# Mutating a minibinder against a Polyangiaceae STAS/SEC14 domain protein

The target is a STAS/SEC14 domain-containing protein from Polyangiaceae.

Target sequence: MSDFSDRSYATTEEPDVLIGHYIGEVTAADVQRMAVVQKEFSANRTHLFLVIDLHRVTNLTSEARRAASAEPPDPSVPTHGTAVVGASFHLRVMMTMFFRAAKLLGRVSDFPVRFFDDMAPARRWFDERRRELGLRR

Starting binder: MSKEEVLKKLREIIEKYEKEIEEFEEEYGEIVEEFEKNEEIMKELDEAFAEDYPEYKDLTKEEKRKMKLLAYSFHV

The two are predicted to dock like this:
């Protein structure tokens, strides 16, 4: 029963923000489920902004880390910013290494990622990105 | 956080994942050998990690190697 009560879930902020909320020990199944949600969110959109909410995360399993790298992004629906919110120091290091290695190994060409304590500064950064890219709110 | 605290925490991460790194080397030995021979990628990873965490420069050669292997393992 604990698996169901602690499962990751997604919320949105219209029109273009997807928020993945992870809880506890993140598994490959959590990552795979969120990837499906992201694909569905992308279906009628030209871009998105992604939030990875780690406030309640204690650990990432090795299988979760590998699952996160397994799916190349859809170039027709670019992610114009990824905000990681609420990460512990340990998780910031792991996430930083993940994104740096992905870039150097040719998995992504440009993938803006920033770390924040909470949602408010992440939203301000997304607004800056929208202005830089000429997007409407 | 002080420089000493950051360096200690980086070393704690290396310790936490040391078994996983060893298992990765055993399972993927040929891929690891090719990765480490690529001097350009090794240098670029060291530079990228030091840009994000300047204290990375103070890790030993073997500690830096373990960090790079851990990062590579995410994508194999």

Every structure and outcome here comes from a computed prediction of the interface, and none from a measurement.

## Round 1: Met67Trp

Met67Trp leaves predicted binding about where it is in the starting design, our initial baseline. Met67, in binder helix 5, rests against the target's Met97. Tryptophan keeps that contact and also reaches target Val93, while binder Leu45 loses touch with target Ala101. The gain and loss may cancel, and the mutation is not kept.

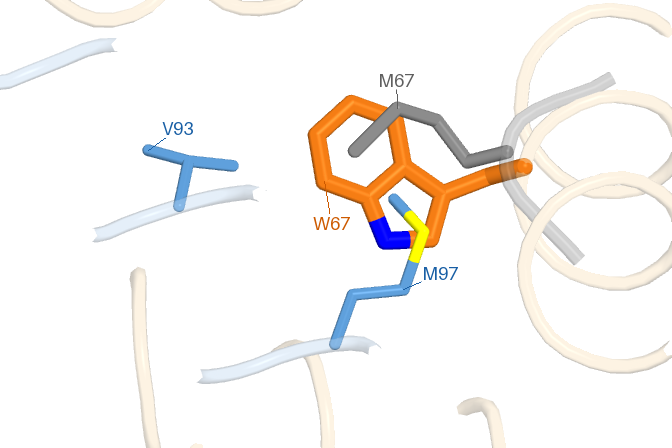
Met67Trp beside target Val93 and Met97, with the old side chain in gray, the new one in orange and target residues in blue. Each close-up shows one of several predicted models, with close polar atoms joined by dashes; only those that persist from model to model count as bonds in the text.

## Round 2: Glu51His

With Glu51His, the binder is predicted to bind about as tightly as the baseline. Glu51, in binder helix 3, forms a salt bridge with target Arg100, whereas histidine only grazes it. That bridge seems dispensable, perhaps because binder Asp52 also pairs with the arginine. The baseline stays.

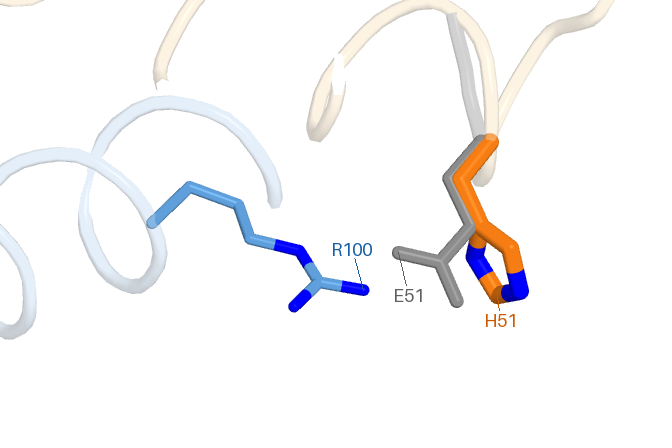
Glu51His next to target Arg100.

## Round 3: Lys9Arg/Glu20Gln

Lys9Arg/Glu20Gln is predicted to bind more weakly and is dropped. Both positions lie in binder helix 1. Arginine at 9 leans on target Phe89 as lysine does, while glutamine at 20 turns a salt bridge with target Arg65 into a hydrogen bond. Losing the charge pair is the likelier cause, although the mutations are not tested separately.

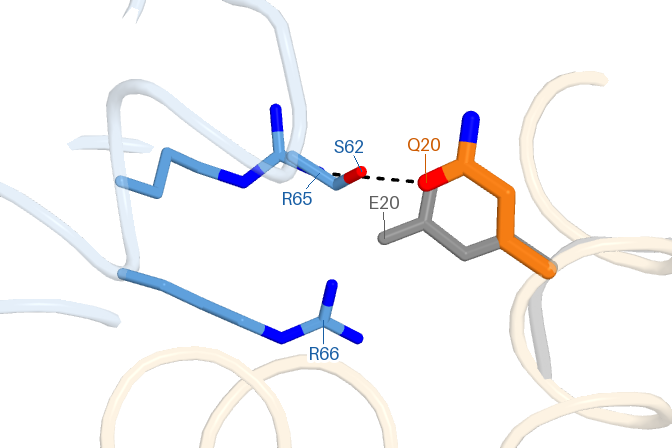
Glu20Gln with target Ser62, Arg65 and Arg66.

## Round 4: Ala48Val

Ala48Val makes no appreciable difference to predicted binding. Alanine, in binder helix 3, touches target Arg100, and the larger valine extends to target Leu104 as well. There appears to be room for a branched side chain but no benefit from it, so the baseline keeps alanine.

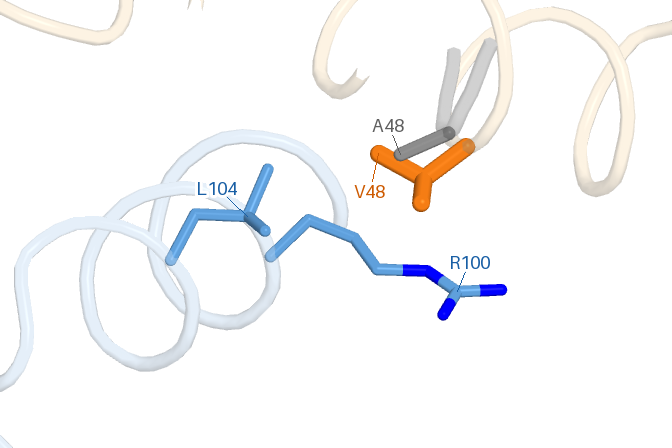
Ala48Val alongside target Arg100 and Leu104.

## Round 5: Leu70Met

Predicted binding holds steady with Leu70Met. Leucine, in binder helix 5, contacts target Met94 and Met97, and methionine retains only Met97. Exchanging one hydrophobic side chain for another seems tolerated here even as a contact slips away. The mutation is not carried forward.

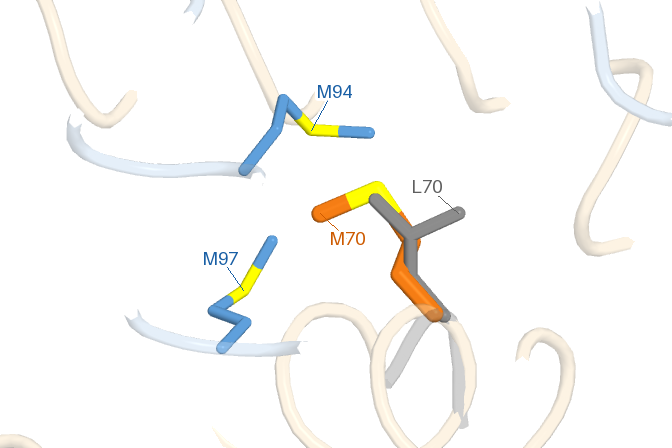
Leu70Met near target Met94 and Met97.

## Round 6: Val6Ile/Glu51Pro

Val6Ile/Glu51Pro comes out level with the baseline in predicted binding, and neither mutation is kept. In binder helix 1, isoleucine meets target Phe89 just as valine does. Proline at 51 gives up the salt bridge to target Arg100 and has no lasting target contact, while binder Tyr53 gains a hydrogen bond to the backbone of target Val93. Proline often disturbs helices, yet no net cost shows, and the bridge again looks optional.

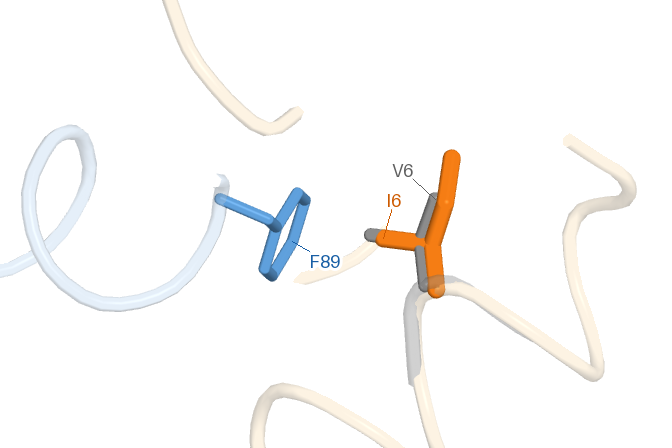
Val6Ile beside target Phe89.

## Round 7: Glu44Arg/Phe74Lys

The binder carrying Glu44Arg/Phe74Lys is predicted to bind more weakly, so the baseline stands. Position 44, in binder helix 3, touches target Leu104 either way. Phe74, in binder helix 5, nestles against target Arg65, Met94, Met97 and Phe98. Lysine loses both methionines and puts a positive charge near Arg65.

Elsewhere, binder Tyr56 picks up target Met97 as binder Leu70 lets go of it, and binder His75 no longer rests on target Ser69. Repulsion and poorer hydrophobic cover at 74 are plausible causes, though Glu44Arg may contribute.

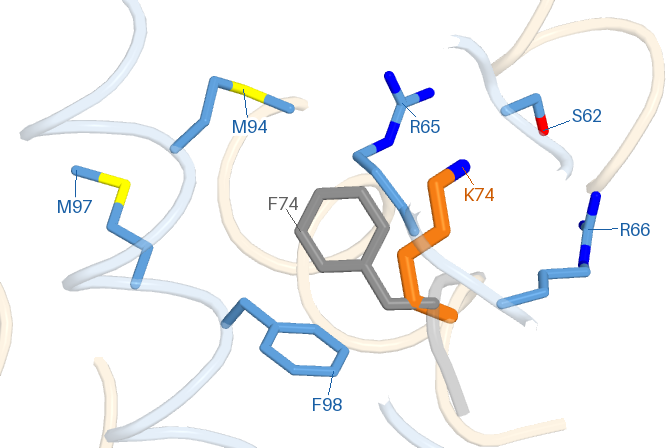
Phe74Lys among target Ser62, Arg65, Arg66, Met94, Met97 and Phe98.

## Round 8: Tyr17Phe

Tyr17Phe is predicted to bind more weakly than the baseline. Tyr17, in binder helix 1, hydrogen bonds to target His90 and lies against both His90 and Met94. Phenylalanine, lacking the hydroxyl, keeps only Met94. This single mutation suggests that the hydroxyl and its hold on the histidine matter, and tyrosine stays.

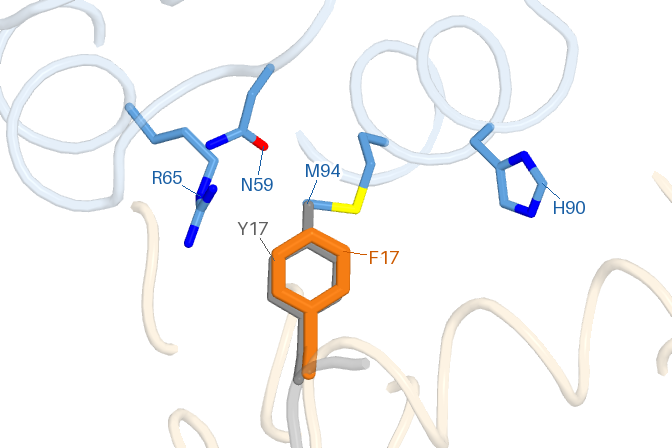
Tyr17Phe with target Asn59, Arg65, His90 and Met94.

## Round 9: Leu45Val

With Leu45Val, the design is expected to bind more weakly. Leucine reaches from binder helix 3 to target Ala101 and Leu104, but the shorter valine meets only Leu104. The Ala101 contact also disappears in round 1 without a net penalty, so valine's smaller bulk or lower helix propensity may be part of the explanation. Leucine is retained.

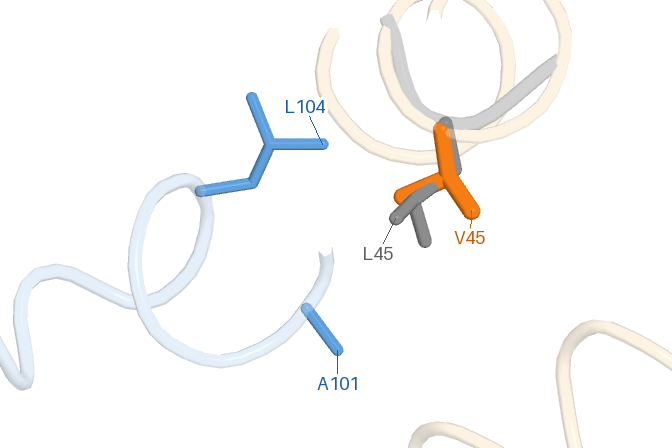
Leu45Val next to target Ala101 and Leu104.

## Round 10: Tyr17Phe/Leu45Lys

Tyr17Phe/Leu45Lys is predicted to bind far more weakly and is discarded. The binder cannot be placed reliably on the target, so there are no new contacts to interpret. The pair removes the hydroxyl that bonds to target His90 and puts a charge where leucine meets target Ala101 and Leu104. Since the drop exceeds that of Tyr17Phe alone, the lysine probably adds to the damage.

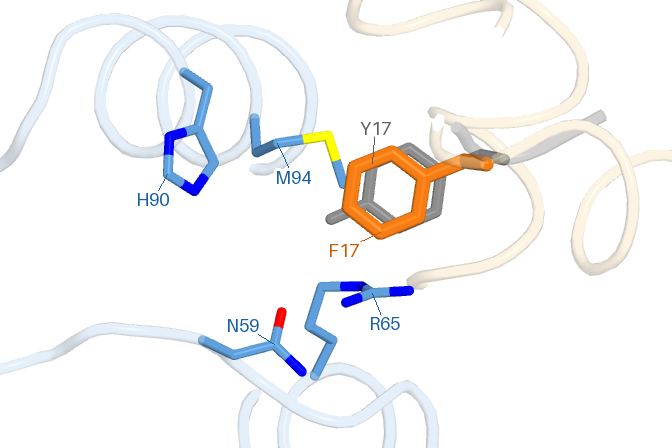
The Tyr17Phe site with target Asn59, Arg65, His90 and Met94.

## Round 11: Met1Phe/Glu20Trp

Predicted binding is much weaker with Met1Phe/Glu20Trp, and the baseline is unchanged. The binder's first residue, in a loop, touches target Phe89 in both versions. Tryptophan at 20 forfeits the salt bridge to target Arg65 and finds no stable partner.

Binder Tyr17 gains a hydrogen bond to the backbone of target Leu60, but binder Leu70 and Phe74 lose target Met97, and binder His75 comes away from target Ser69. The bulky ring may be shifting the interface, although its effect is not isolated.

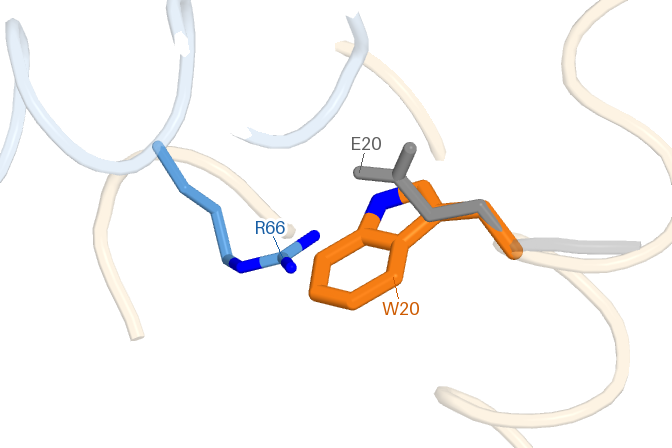
Glu20Trp near target Arg66, with the old binder superimposed on the new pose.

## Round 12: Leu10Thr/Leu70Gln

Leu10Thr/Leu70Gln is predicted to bind far more weakly and is set aside. Leu10, in binder helix 1, covers target Phe89 and Val93. The smaller, more polar threonine only brushes Phe89, which binder Ile13 now contacts. Glutamine at 70 still lies against target Met94 and Met97. The contacts point toward lost hydrophobic packing at 10, but a polar amide beside those methionines could also carry a cost.

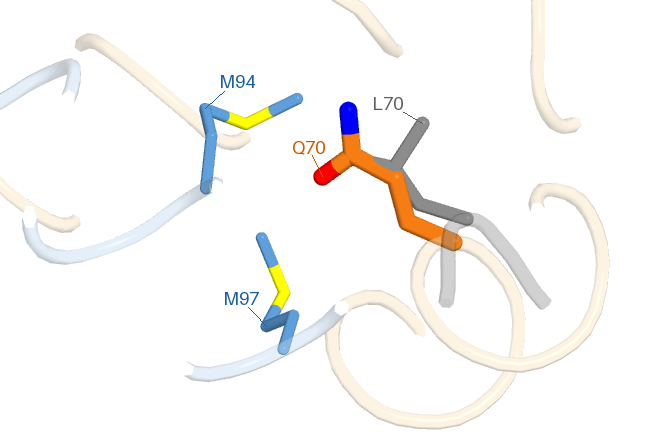
Leu70Gln beside target Met94 and Met97.

## Round 13: Tyr72Ile

Tyr72Ile is predicted to bind more tightly and becomes the baseline. Tyrosine, in binder helix 5, touches target Leu105, while isoleucine makes no persistent contact with the target. The gains appear elsewhere: Phe35 in binder helix 2 now meets Leu105, and binder His75 hydrogen bonds to target Ser69. The benefit therefore looks indirect, as though removing the ring lets other side chains settle against the target.

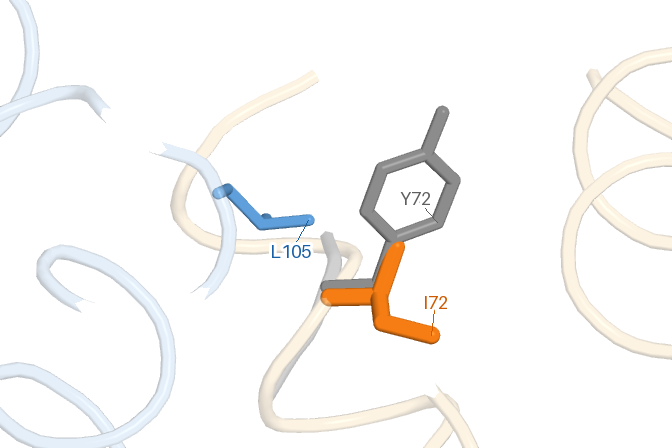
Tyr72Ile with target Leu105.

## Round 14: Phe49Gly/Leu70Glu

Phe49Gly/Leu70Glu roughly matches the new baseline in predicted binding and is not adopted. Phe49, in binder helix 3, lies against target Met97 and Arg100, whereas glycine hardly reaches Met97. Glutamate at 70 trades target Met94 and Met97 for a salt bridge with target Arg65.

Binder Glu20 gives up that arginine and hydrogen bonds to target Ser62, while binder Lys16 bonds to target Asn59. Binder Leu45 gains target Arg100, and binder Asp52 loses both its bridge to Arg100 and its contact with target Thr96. The new interactions may offset the losses, so an unchanged outcome can hide considerable rearrangement.

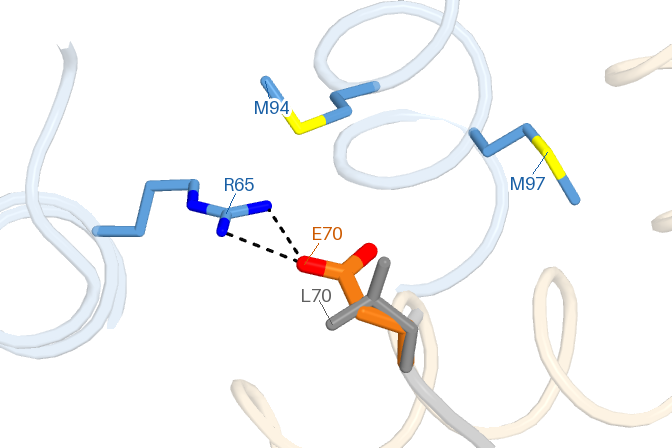
Leu70Glu among target Arg65, Met94 and Met97.

## Round 15: Ile41Leu/Phe74Met

With Ile41Leu/Phe74Met, the binder is predicted to bind more tightly, and both mutations join Tyr72Ile in the baseline. Ile41, in binder helix 3, has no consistent target contact, but leucine reaches target Leu104 and Leu105. Methionine at 74 keeps target Arg65, Met94 and Phe98 while losing Met97.

Leucine's different branching plausibly extends the hydrophobic interface, and methionine, unlike the earlier lysine, brings no charge toward Arg65. Neither mutation can take the credit alone.

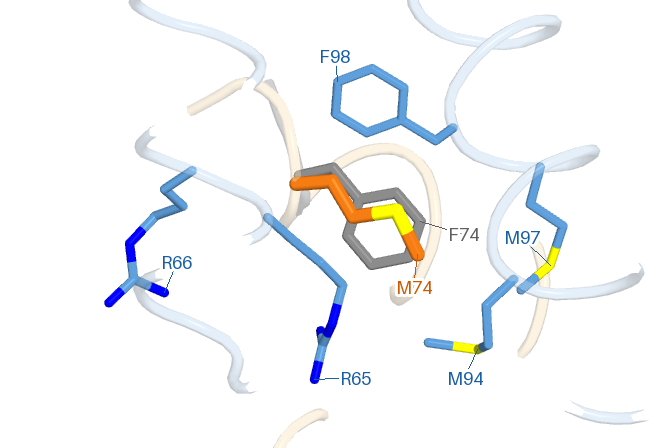
Phe74Met with target Arg65, Arg66, Met94, Met97 and Phe98.

## Round 16: Lys9Asn/Phe49Tyr

Lys9Asn/Phe49Tyr is predicted to bind much more weakly than the baseline and is dropped. Asparagine at 9 still touches target Phe89. Tyrosine at 49 keeps target Met97 and Arg100 and adds a hydrogen bond to the Met97 backbone. These contacts do not explain the loss. Asparagine's poor helix propensity or the cost of burying a hydroxyl could be responsible, but both ideas are speculative.

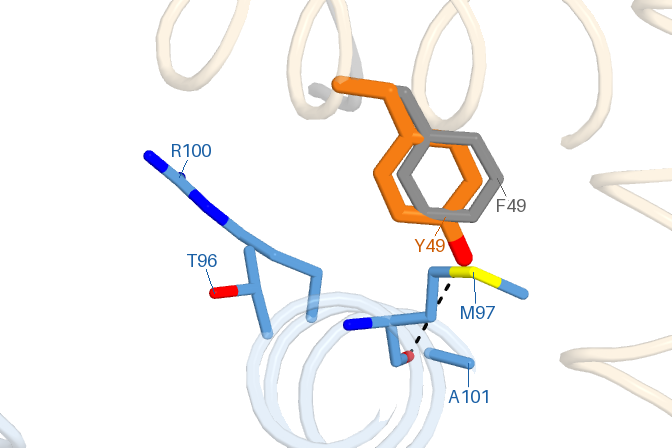
Phe49Tyr beside target Thr96, Met97, Arg100 and Ala101.

## Round 17: Lys16Tyr

Lys16Tyr has little effect on predicted binding. Both side chains reach from binder helix 1 to rest on target His90, so an aromatic ring seems to offer nothing beyond what lysine supplies. The baseline keeps lysine.

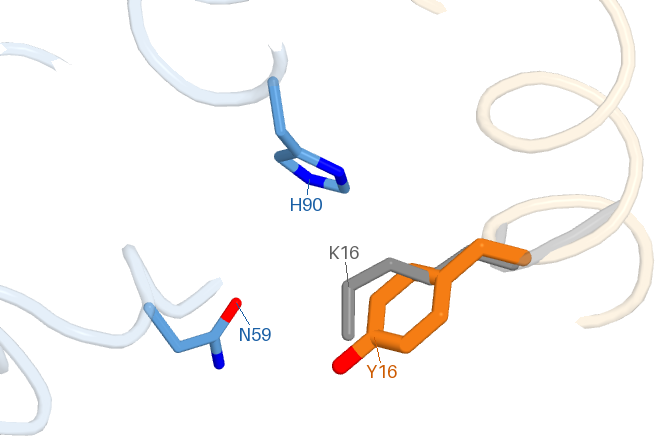
Lys16Tyr near target Asn59 and His90.

## The final design and what this target wants

The best design is the one from round 15, carrying Ile41Leu/Tyr72Ile/Phe74Met. It is predicted to bind far more tightly than the starting binder, and its interface is modelled with confidence.

Final binder: MSKEEVLKKLREIIEKYEKEIEEFEEEYGEIVEEFEKNEELMKELDEAFAEDYPEYKDLTKEEKRKMKLLAISMHV

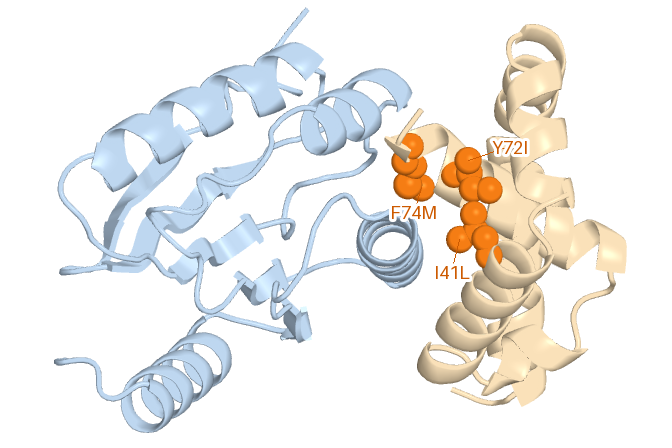
The final complex, with the target in pale blue, the binder in pale orange and side chains that differ from the start as orange spheres.

The predictions favor hydrophobic cover along the target's helical stretch from Phe89 to Leu105. Binder Leu10 sits on target Val93, binder Leu45 spans target Ala101 and Leu104, and binder Leu41 and Phe35 cover target Leu105. Binder position 74 suits an uncharged, hydrophobic side chain against target Met94 and Phe98, and at binder position 72 isoleucine is favored over tyrosine, apparently for its effect on other residues.

Among polar contacts, the predictions favor a hydrogen bond from binder Tyr17 to target His90 and, less directly, an acidic partner for target Arg65, supplied here by binder Glu20. Binder His75 hydrogen bonds to target Ser69 and the backbone of target Phe98 and Ala102, though no mutation tests its importance. Binder positions 6, 16, 48, 51 and 67 tolerate the substitutions tried, and 70 accepts methionine.

On the binder, the clearest things to avoid are removing the Tyr17 hydroxyl and shortening Leu45. With the caveat that they come from paired mutations, the predictions also argue against positive charge at 45 or 74, a small polar residue at 10, the Lys9Asn/Phe49Tyr combination, and leaving target Arg65 without a negative partner.